The surface that the binder covered ran along a lysine-rich helix near the target's N-terminus, through the following loop and onto neighbouring strands. The target was a Suppressor of fused-like domain-containing protein from Eubacteriales, and the binder was a nanobody. All structures and binding effects here came from computation, not from experiment.

Target sequence: MQQKKYIFQILHKEIKLAPKVLAFADDTNENSIDIYIGEDRPDIGLNTYSTIGLSKFPVDLVCSDGREIRVEYIGMCNSDFSEFPNIVASCAFNIIKDNYICKPGMVAIDAIADYCDELEMKHIYYTIPIFWEKLQGIEYENIIINWLYMVPISDKELEYIEEFGDEKFEELLEEKNVDVFDIYRKSII

Starting nanobody, numbered sequentially along its chain: EVQLVESGGGLVQAGGSLRLSCAASGSISEIIVMGWYRQAPGKQRVVVASILDDGSAFYSNSVKGRFTISRDNAKNTVYLQMNSLKPEDTAVYYCWLYAEDGGQYWGQGTQVTVSS

A model of the two together, with the target as the first chain:
Amino acid sequence: MQQKKYIFQILHKEIKLAPKVLAFADDTNENSIDIYIGEDRPDIGLNTYSTIGLSKFPVDLVCSDGREIRVEYIGMCNSDFSEFPNIVASCAFNIIKDNYICKPGMVAIDAIADYCDELEMKHIYYTIPIFWEKLQGIEYENIIINWLYMVPISDKELEYIEEFGDEKFEELLEEKNVDVFDIYRKSII
Amino acid sequence: EVQLVESGGGLVQAGGSLRLSCAASGSISEIIVMGWYRQAPGKQRVVVASILDDGSAFYSNSVKGRFTISRDNAKNTVYLQMNSLKPEDTAVYYCWLYAEDGGQYWGQGTQVTVSS
């Protein structure tokens, strides 16, 4: 089974509808990434976005048994924020073109700000996609594929992560019951 | 180079049935998913149903229980059995597929009209 087909089948069975697919090319048209879009899923006003095939590219991570680790991106965002698929694609191109080593706890600085500088949410924080049980530890041939959840964060929240670590930040998000799907949310710091 | 040909549309009375089919031909990379969309007059094109090659099928809420999607992998053909048809099912029905090469392909559409 081809890798994009395998990734799509996992997403489709988890999200449970036929999506829109958007293709994004880099400036040179040498590379592209397909983005899965589940409109108004899980609820009206929220879209789900995922890469399809980002795991074709290495992130230079290896698990303890020697298998290569690769990633796909997933996020949710307000349906009326039309730039989010562009943000997902731009973050994906960091892996495809720029040797970005992406794992839980990492931050894509200015990922939101580059497309919209009016929001408090400026950056993307990567974490484990707890709500999607089947998107972790996926085996494909001789690699392990993990989805990373894309959480919008503010400048103050980035500073908090740098000072206190990602584990403390995630505890704070849970304690305050933060709506991480709302890109228009206020900073919690 | 990829062609999708729909057939089976037409005029039917409310409560009736129709079966749509769509055959994909040409130089097709591995097919990821096939499905049916529809577009009613003055409305956006919306998903009706989708199916994977292992038979896993998903439906919009408006057709669940009335429509059944199926596929013949050997013929690259997808079917939509439409039962208990209602006037609100009146639309142009489009076959769609998404392939490993990133290509998305659409048929020309087949009209389904459900009379009261």

## Step 1: Position 52

The first substitution was leucine 52 to phenylalanine, in the nanobody's CDR2. The leucine had rested against Phe8, Gln9, His12 and Lys13 of the target helix.

Computed binding went down sharply. No reliable complex emerged, perhaps because a rigid ring was too bulky for this spot.

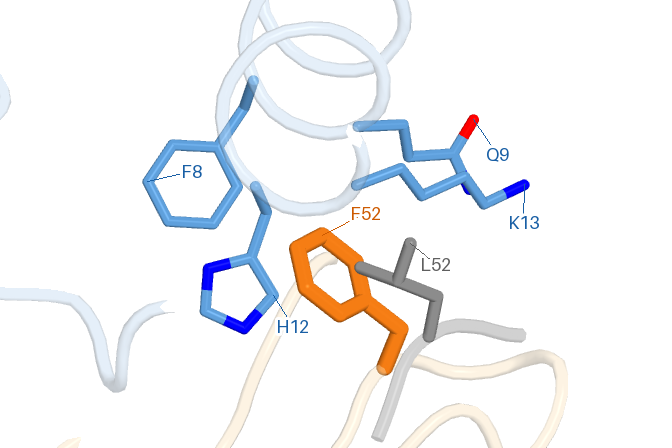
Leucine 52 to phenylalanine beside Phe8, Gln9, His12 and Lys13, with the old side chain gray, the new one orange and target residues blue. In every panel, a dashed line is a polar contact in that particular model; the text counts only contacts that most of the models share.

## Step 2: Position 33

Next came valine 33 to tyrosine in CDR1, where the valine had touched the target's Phe8.

The variant came out behind in the prediction. The tyrosine reached His12 and Pro19 as well as Phe8, but the binder's Ser50 lost Ala18 and its Glu100 lost a hydrogen bond to the Lys5 backbone. The larger ring may have unsettled the surrounding fit.

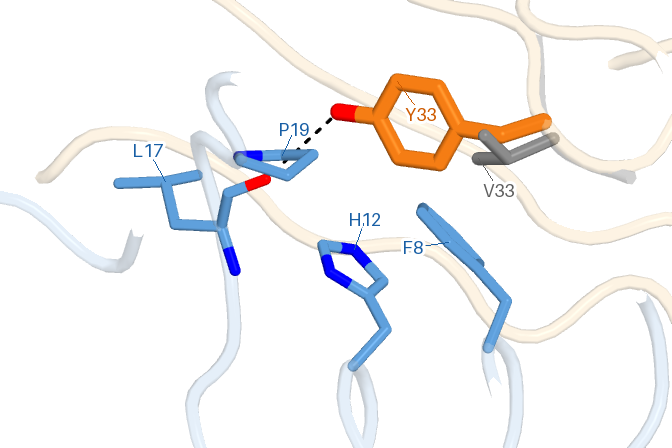
Valine 33 to tyrosine, with the target's Phe8, His12, Leu17 and Pro19.

## Step 3: Positions 53, 56 and 101

This step combined aspartate 53 to glutamine, serine 56 to leucine and aspartate 101 to threonine. Asp53 had formed a salt bridge with the target's Lys5 and a hydrogen bond with Gln9. Ser56 had only grazed Lys13, and Asp101 Lys4.

Computed binding fell steeply, and the binder could not be placed with confidence. Removing acids near lysines was a plausible cause, though no substitution was isolated.

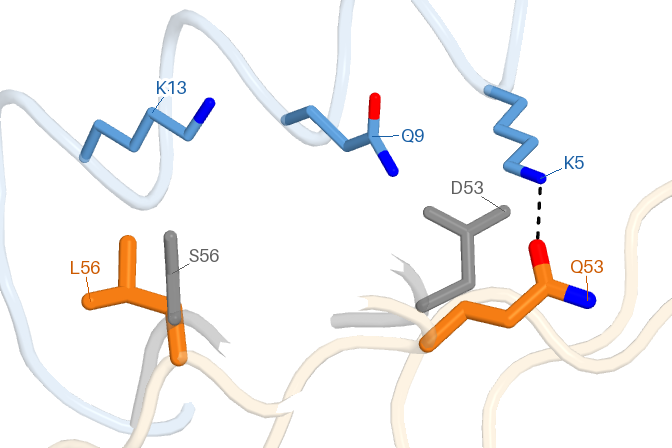
Aspartate 53 to glutamine and serine 56 to leucine, with the target's Lys5, Gln9 and Lys13.

## Step 4: Positions 32, 52 and 54

Here the substitutions were isoleucine 32 to valine, leucine 52 to tyrosine and aspartate 54 to isoleucine. Ile32 had lain against the target's Lys4, Lys5 and Phe8, Leu52 against the same helix, and Asp54 had paired with Lys13.

The prediction put this variant far behind, without a dependable pose. Another ring at 52 echoed step 1, but the other changes could also have contributed.

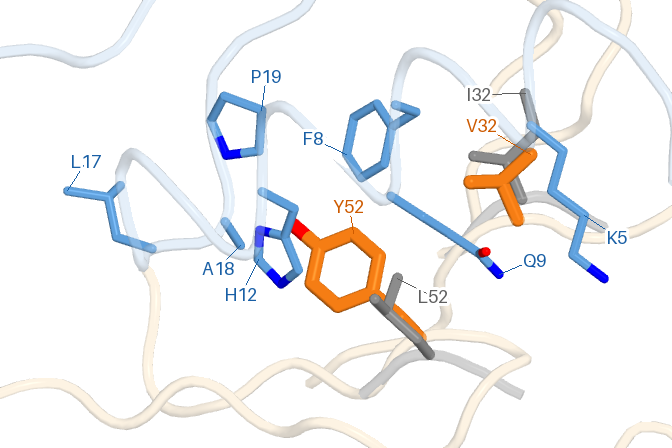
Leucine 52 to tyrosine and isoleucine 32 to valine, laid onto the earlier design's pose, with the target's Lys5, Phe8, Gln9, His12, Leu17, Ala18 and Pro19.

## Step 5: Positions 52, 56 and 58

CDR2 received leucine 52 to isoleucine, serine 56 to leucine and phenylalanine 58 to leucine. Leu52 had sat on the target helix, Ser56 had brushed Lys13, and Phe58 had covered His12, Lys13 and Lys16.

Computed binding went up, and this became the working design. The binder's Ile52 kept Phe8, Gln9 and His12, Leu56 met His12 and Lys13, and Leu58 touched His12, Lys16, Leu17 and Ala18. Branched aliphatic side chains may have followed the helix and loop more closely, though the gain belonged to the set.

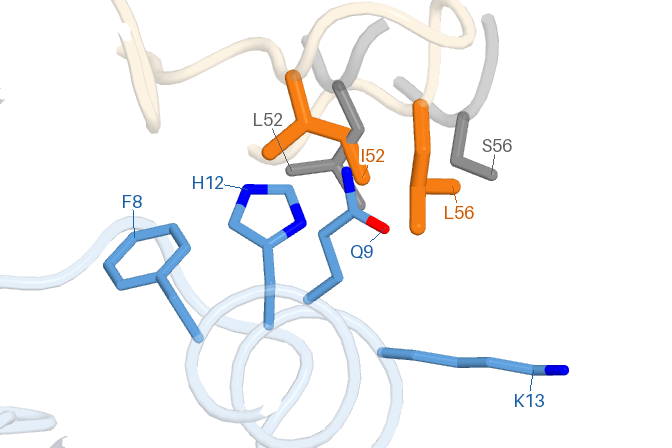
Leucine 52 to isoleucine and serine 56 to leucine, with the target's Phe8, Gln9, His12 and Lys13.

## Step 6: Positions 32, 52 and 100

Isoleucine 32 to methionine came with isoleucine 52 to glutamate and glutamate 100 to asparagine. Both isoleucines had touched the target's Phe8. Glu100, in CDR3, had contacted Gln2 and Lys4 and hydrogen-bonded to the backbone of Lys4 and Lys5.

The variant came out far behind in the prediction, with no convincing placement. A charge against Phe8 could have been costly, as could losing the glutamate at the helix's start.

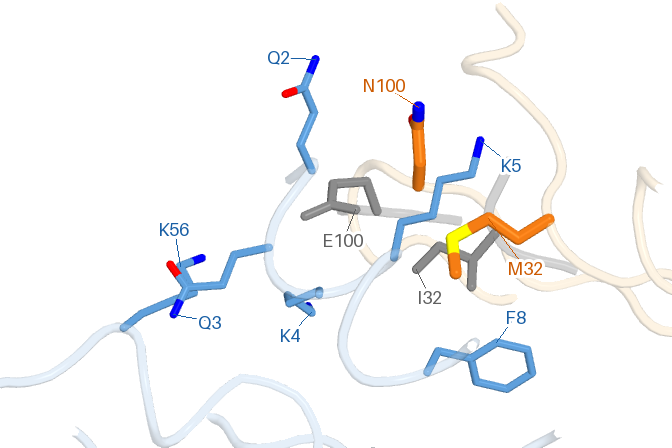
Glutamate 100 to asparagine and isoleucine 32 to methionine, with the target's Gln2, Gln3, Lys4, Lys5, Phe8 and Lys56.

## Step 7: Position 102

Glycine 102 to arginine changed a CDR3 residue that had only skimmed the target's Lys4 and Asp34.

Computed binding went down heavily, leaving the pose uncertain. Arginine may have crowded the site, repelled Lys4 or disturbed a turn that needed glycine.

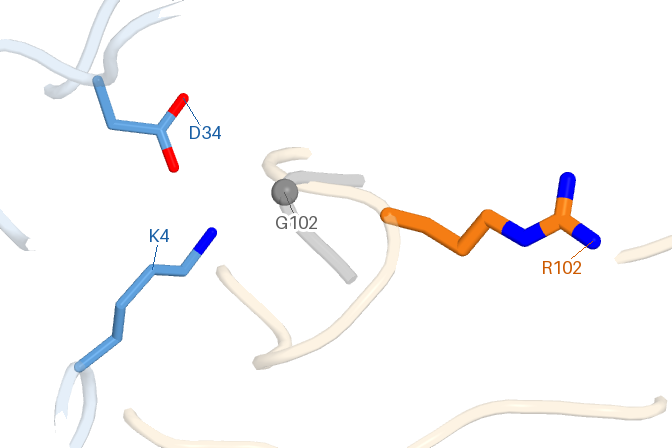
Glycine 102 to arginine, with the target's Lys4 and Asp34.

## Step 8: Position 98

The next substitution was tyrosine 98 to glutamate. This CDR3 tyrosine had packed against the target's Phe8, Val21, Asp34 and Ile52, and hydrogen-bonded to Asp34.

In the prediction it landed far behind, and no trustworthy complex formed. Glutamate probably could not replace the ring in this largely hydrophobic patch, and its charge would oppose Asp34.

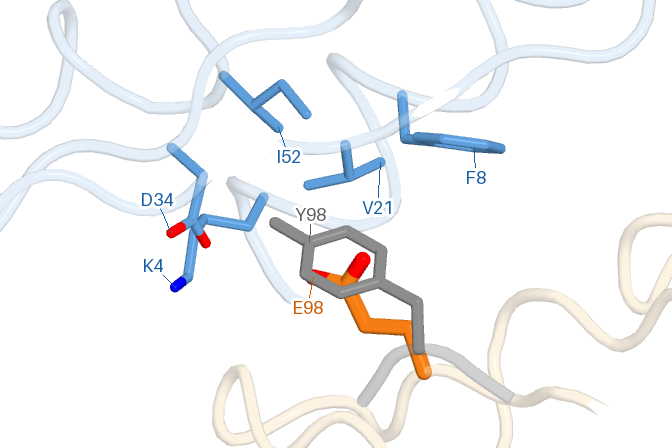
Tyrosine 98 to glutamate, laid onto the earlier design's pose, with the target's Lys4, Phe8, Val21, Asp34 and Ile52.

## Step 9: An acid at 33

Valine 33 to glutamate altered another residue that had leaned on the target's Phe8.

There was a large drop in computed binding. The glutamate kept Phe8 and hydrogen-bonded to His12, but the binder's Ile52 lost Phe8, Leu58 lost Ala18, and Tyr98 lost the target's Ile52. The new bond apparently did not pay for a charge amid hydrophobic packing.

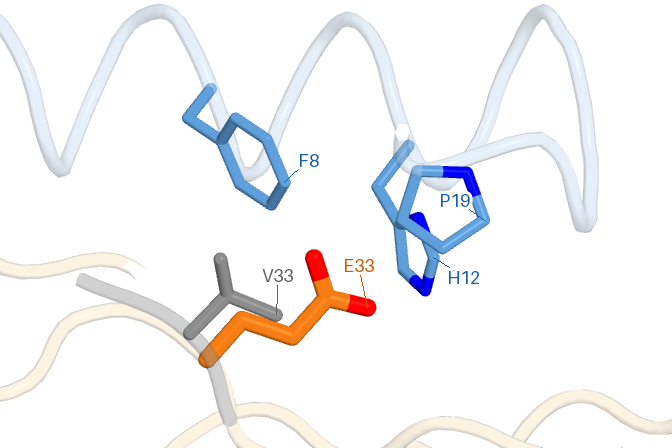
Valine 33 to glutamate, with the target's Phe8, His12 and Pro19.

## Step 10: A methyl at 33

Valine 33 to alanine shortened that same side chain facing the target's Phe8.

This variant came out ahead in the prediction and became the working design. Alanine still touched Phe8, so the contacts alone did not explain the gain. Together with tyrosine and glutamate, it suggested a tight space suited to a small, nonpolar residue.

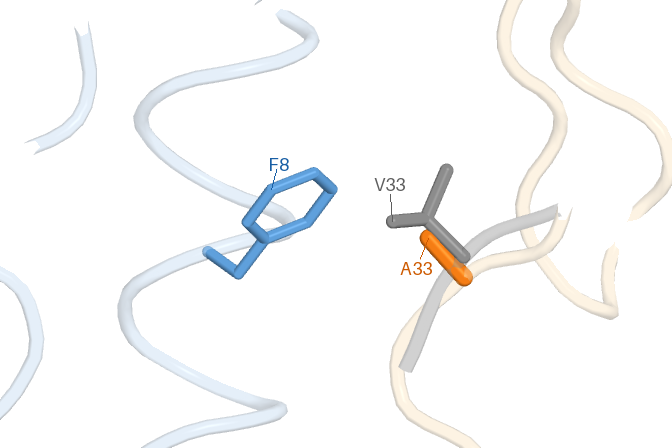
Valine 33 to alanine, with the target's Phe8.

## Step 11: Positions 50, 53 and 59

This step joined serine 50 to glutamine, aspartate 53 to asparagine and tyrosine 59 to methionine. Ser50 had hydrogen-bonded to the target's His12, Asp53 had engaged Lys5 and Gln9, and Tyr59 had lightly touched Leu17 and Ala18.

Computed binding went down a long way. Gln50 kept the His12 bond and reached Leu17, which Met59 only brushed. Asn53 touched Lys5 but lacked both the salt bridge and the Gln9 bond. That loss was a likely contributor, though not separately tested.

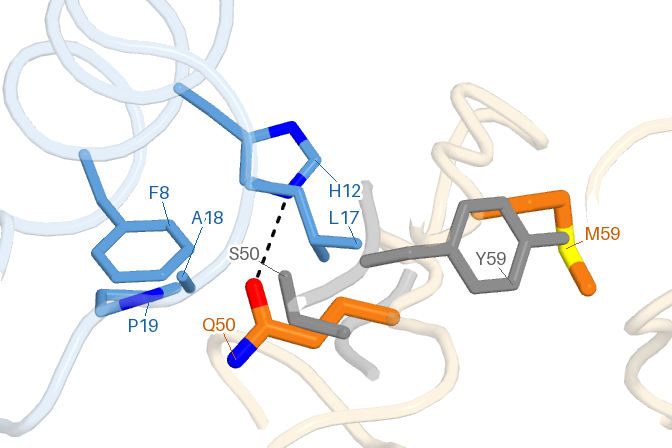
Serine 50 to glutamine and tyrosine 59 to methionine, with the target's Phe8, His12, Leu17, Ala18 and Pro19.

## Step 12: Position 56

Leucine 56 to serine restored the starting residue. The leucine had lain across the target's His12 and Lys13.

Computed binding went up, and the serine stayed in the working design. It made only glancing contact with those residues, while the binder's Ser50 gained packing against Pro19. A small polar group perhaps suited this edge better, which implied that step 5 had owed its gain to position 52, position 58 or both.

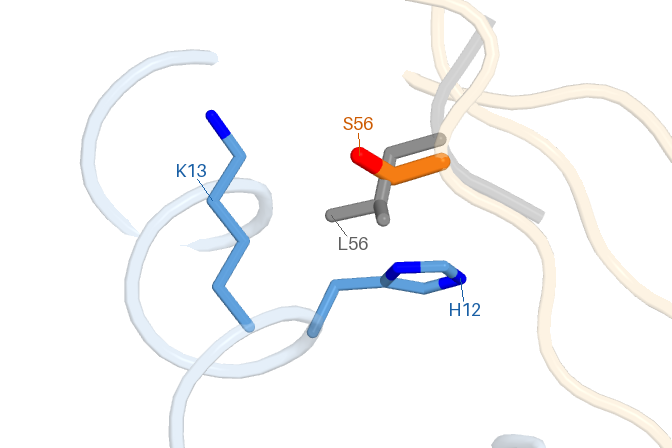
Leucine 56 to serine, with the target's His12 and Lys13.

## Step 13: Positions 30, 58 and 104

Glutamate 30 to serine accompanied leucine 58 to phenylalanine and glutamine 104 to threonine. Glu30 had formed a salt bridge with the target's Lys5 and a hydrogen bond to the Gln2 backbone. Leu58 had spanned His12, Lys16, Leu17 and Ala18, and Gln104 had packed against Val21 and bonded to its backbone.

The combination fell well behind in the prediction. Ser30 held no lasting contact, Phe58 missed Leu17 and Ala18, and Thr104 kept only the hydrogen bond. Glu100 also lost its bonds to the Lys4 and Lys5 backbone. Any of these losses could have mattered.

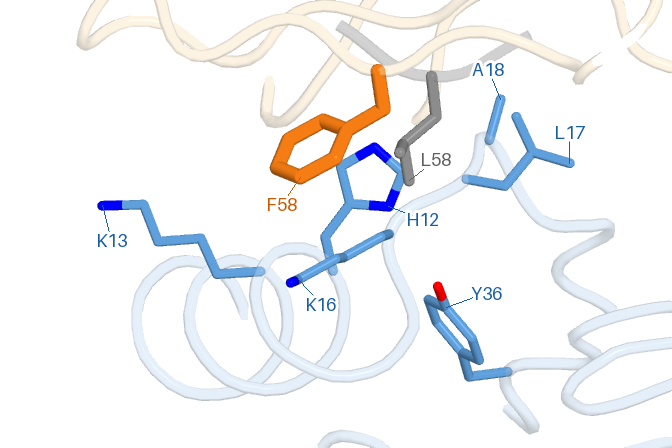
Leucine 58 to phenylalanine, with the target's His12, Lys13, Lys16, Leu17, Ala18 and Tyr36.

## Step 14: Position 32

Isoleucine 32 to serine replaced a CDR1 side chain nestled against the target's Lys4, Lys5 and Phe8.

Computed binding dropped markedly. Serine retained Lys5 and Phe8 but lost Lys4, and the binder's Trp96 lost Val21. The site seemed to need hydrophobic bulk against the ring and the lysines' carbon chains.

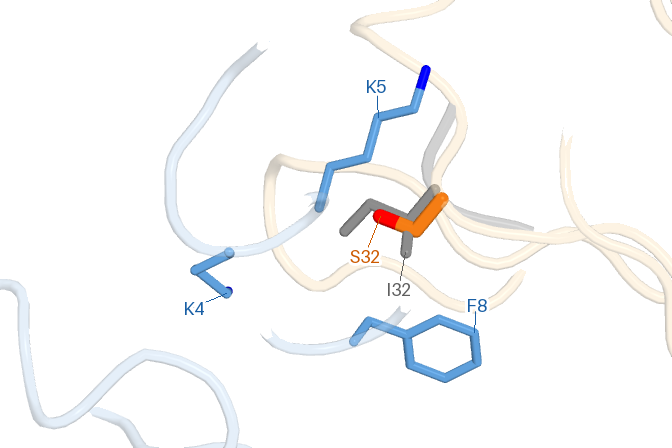
Isoleucine 32 to serine, with the target's Lys4, Lys5 and Phe8.

## Step 15: Position 54

Aspartate 54 to tyrosine exchanged the CDR2 residue that had formed a salt bridge with the target's Lys13.

The prediction placed it behind the working design. Tyrosine found no stable partner, while Glu30 lost its bond to the Gln2 backbone and Glu100 its salt bridge with Lys56. The charge pair with Lys13 had probably helped to seat the binder.

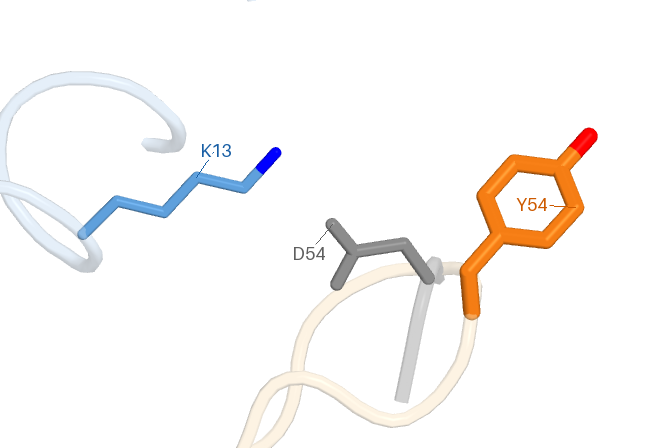
Aspartate 54 to tyrosine, with the target's Lys13.

The best design overall was the one from step 12, carrying valine 33 to alanine, leucine 52 to isoleucine and phenylalanine 58 to leucine. It came out far ahead of the start in predicted binding, with a confidently modelled interface.

Final nanobody: EVQLVESGGGLVQAGGSLRLSCAASGSISEIIAMGWYRQAPGKQRVVVASIIDDGSALYSNSVKGRFTISRDNAKNTVYLQMNSLKPEDTAVYYCWLYAEDGGQYWGQGTQVTVSS

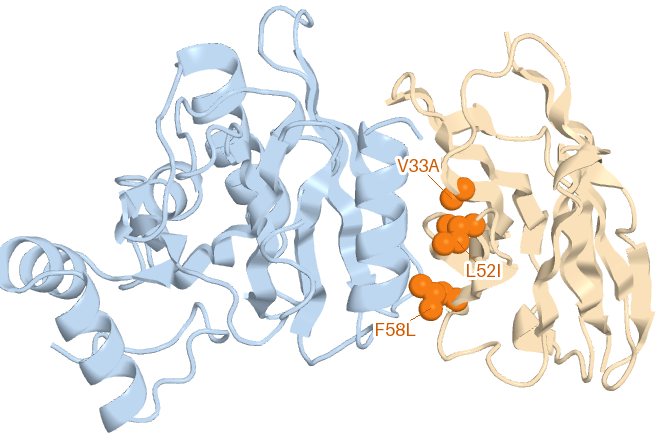
The whole final complex, with the target pale blue, the binder pale orange and side chains that differ from the start as orange spheres.

The predictions favored a close hydrophobic fit around the target's Phe8, supplied by the binder's Ile32, a small Ala33, an aliphatic residue at 52 and Tyr98, which also bonded to Asp34. Around that core they favored acids facing lysines: Glu30 and Asp53 at Lys5, Asp54 at Lys13 and Glu100 at Lys56, with the direct evidence clearest for Asp54. Leu58 along the target loop, Ser50 at His12, and Trp96 and Gln104 at Val21 extended the modelled interface, while serine suited 56 and glycine 102.

They argued against rings at 33 or 52, acids at 33 or 98, serine at 32, arginine at 102, and giving up the charge pairs with the target's lysines.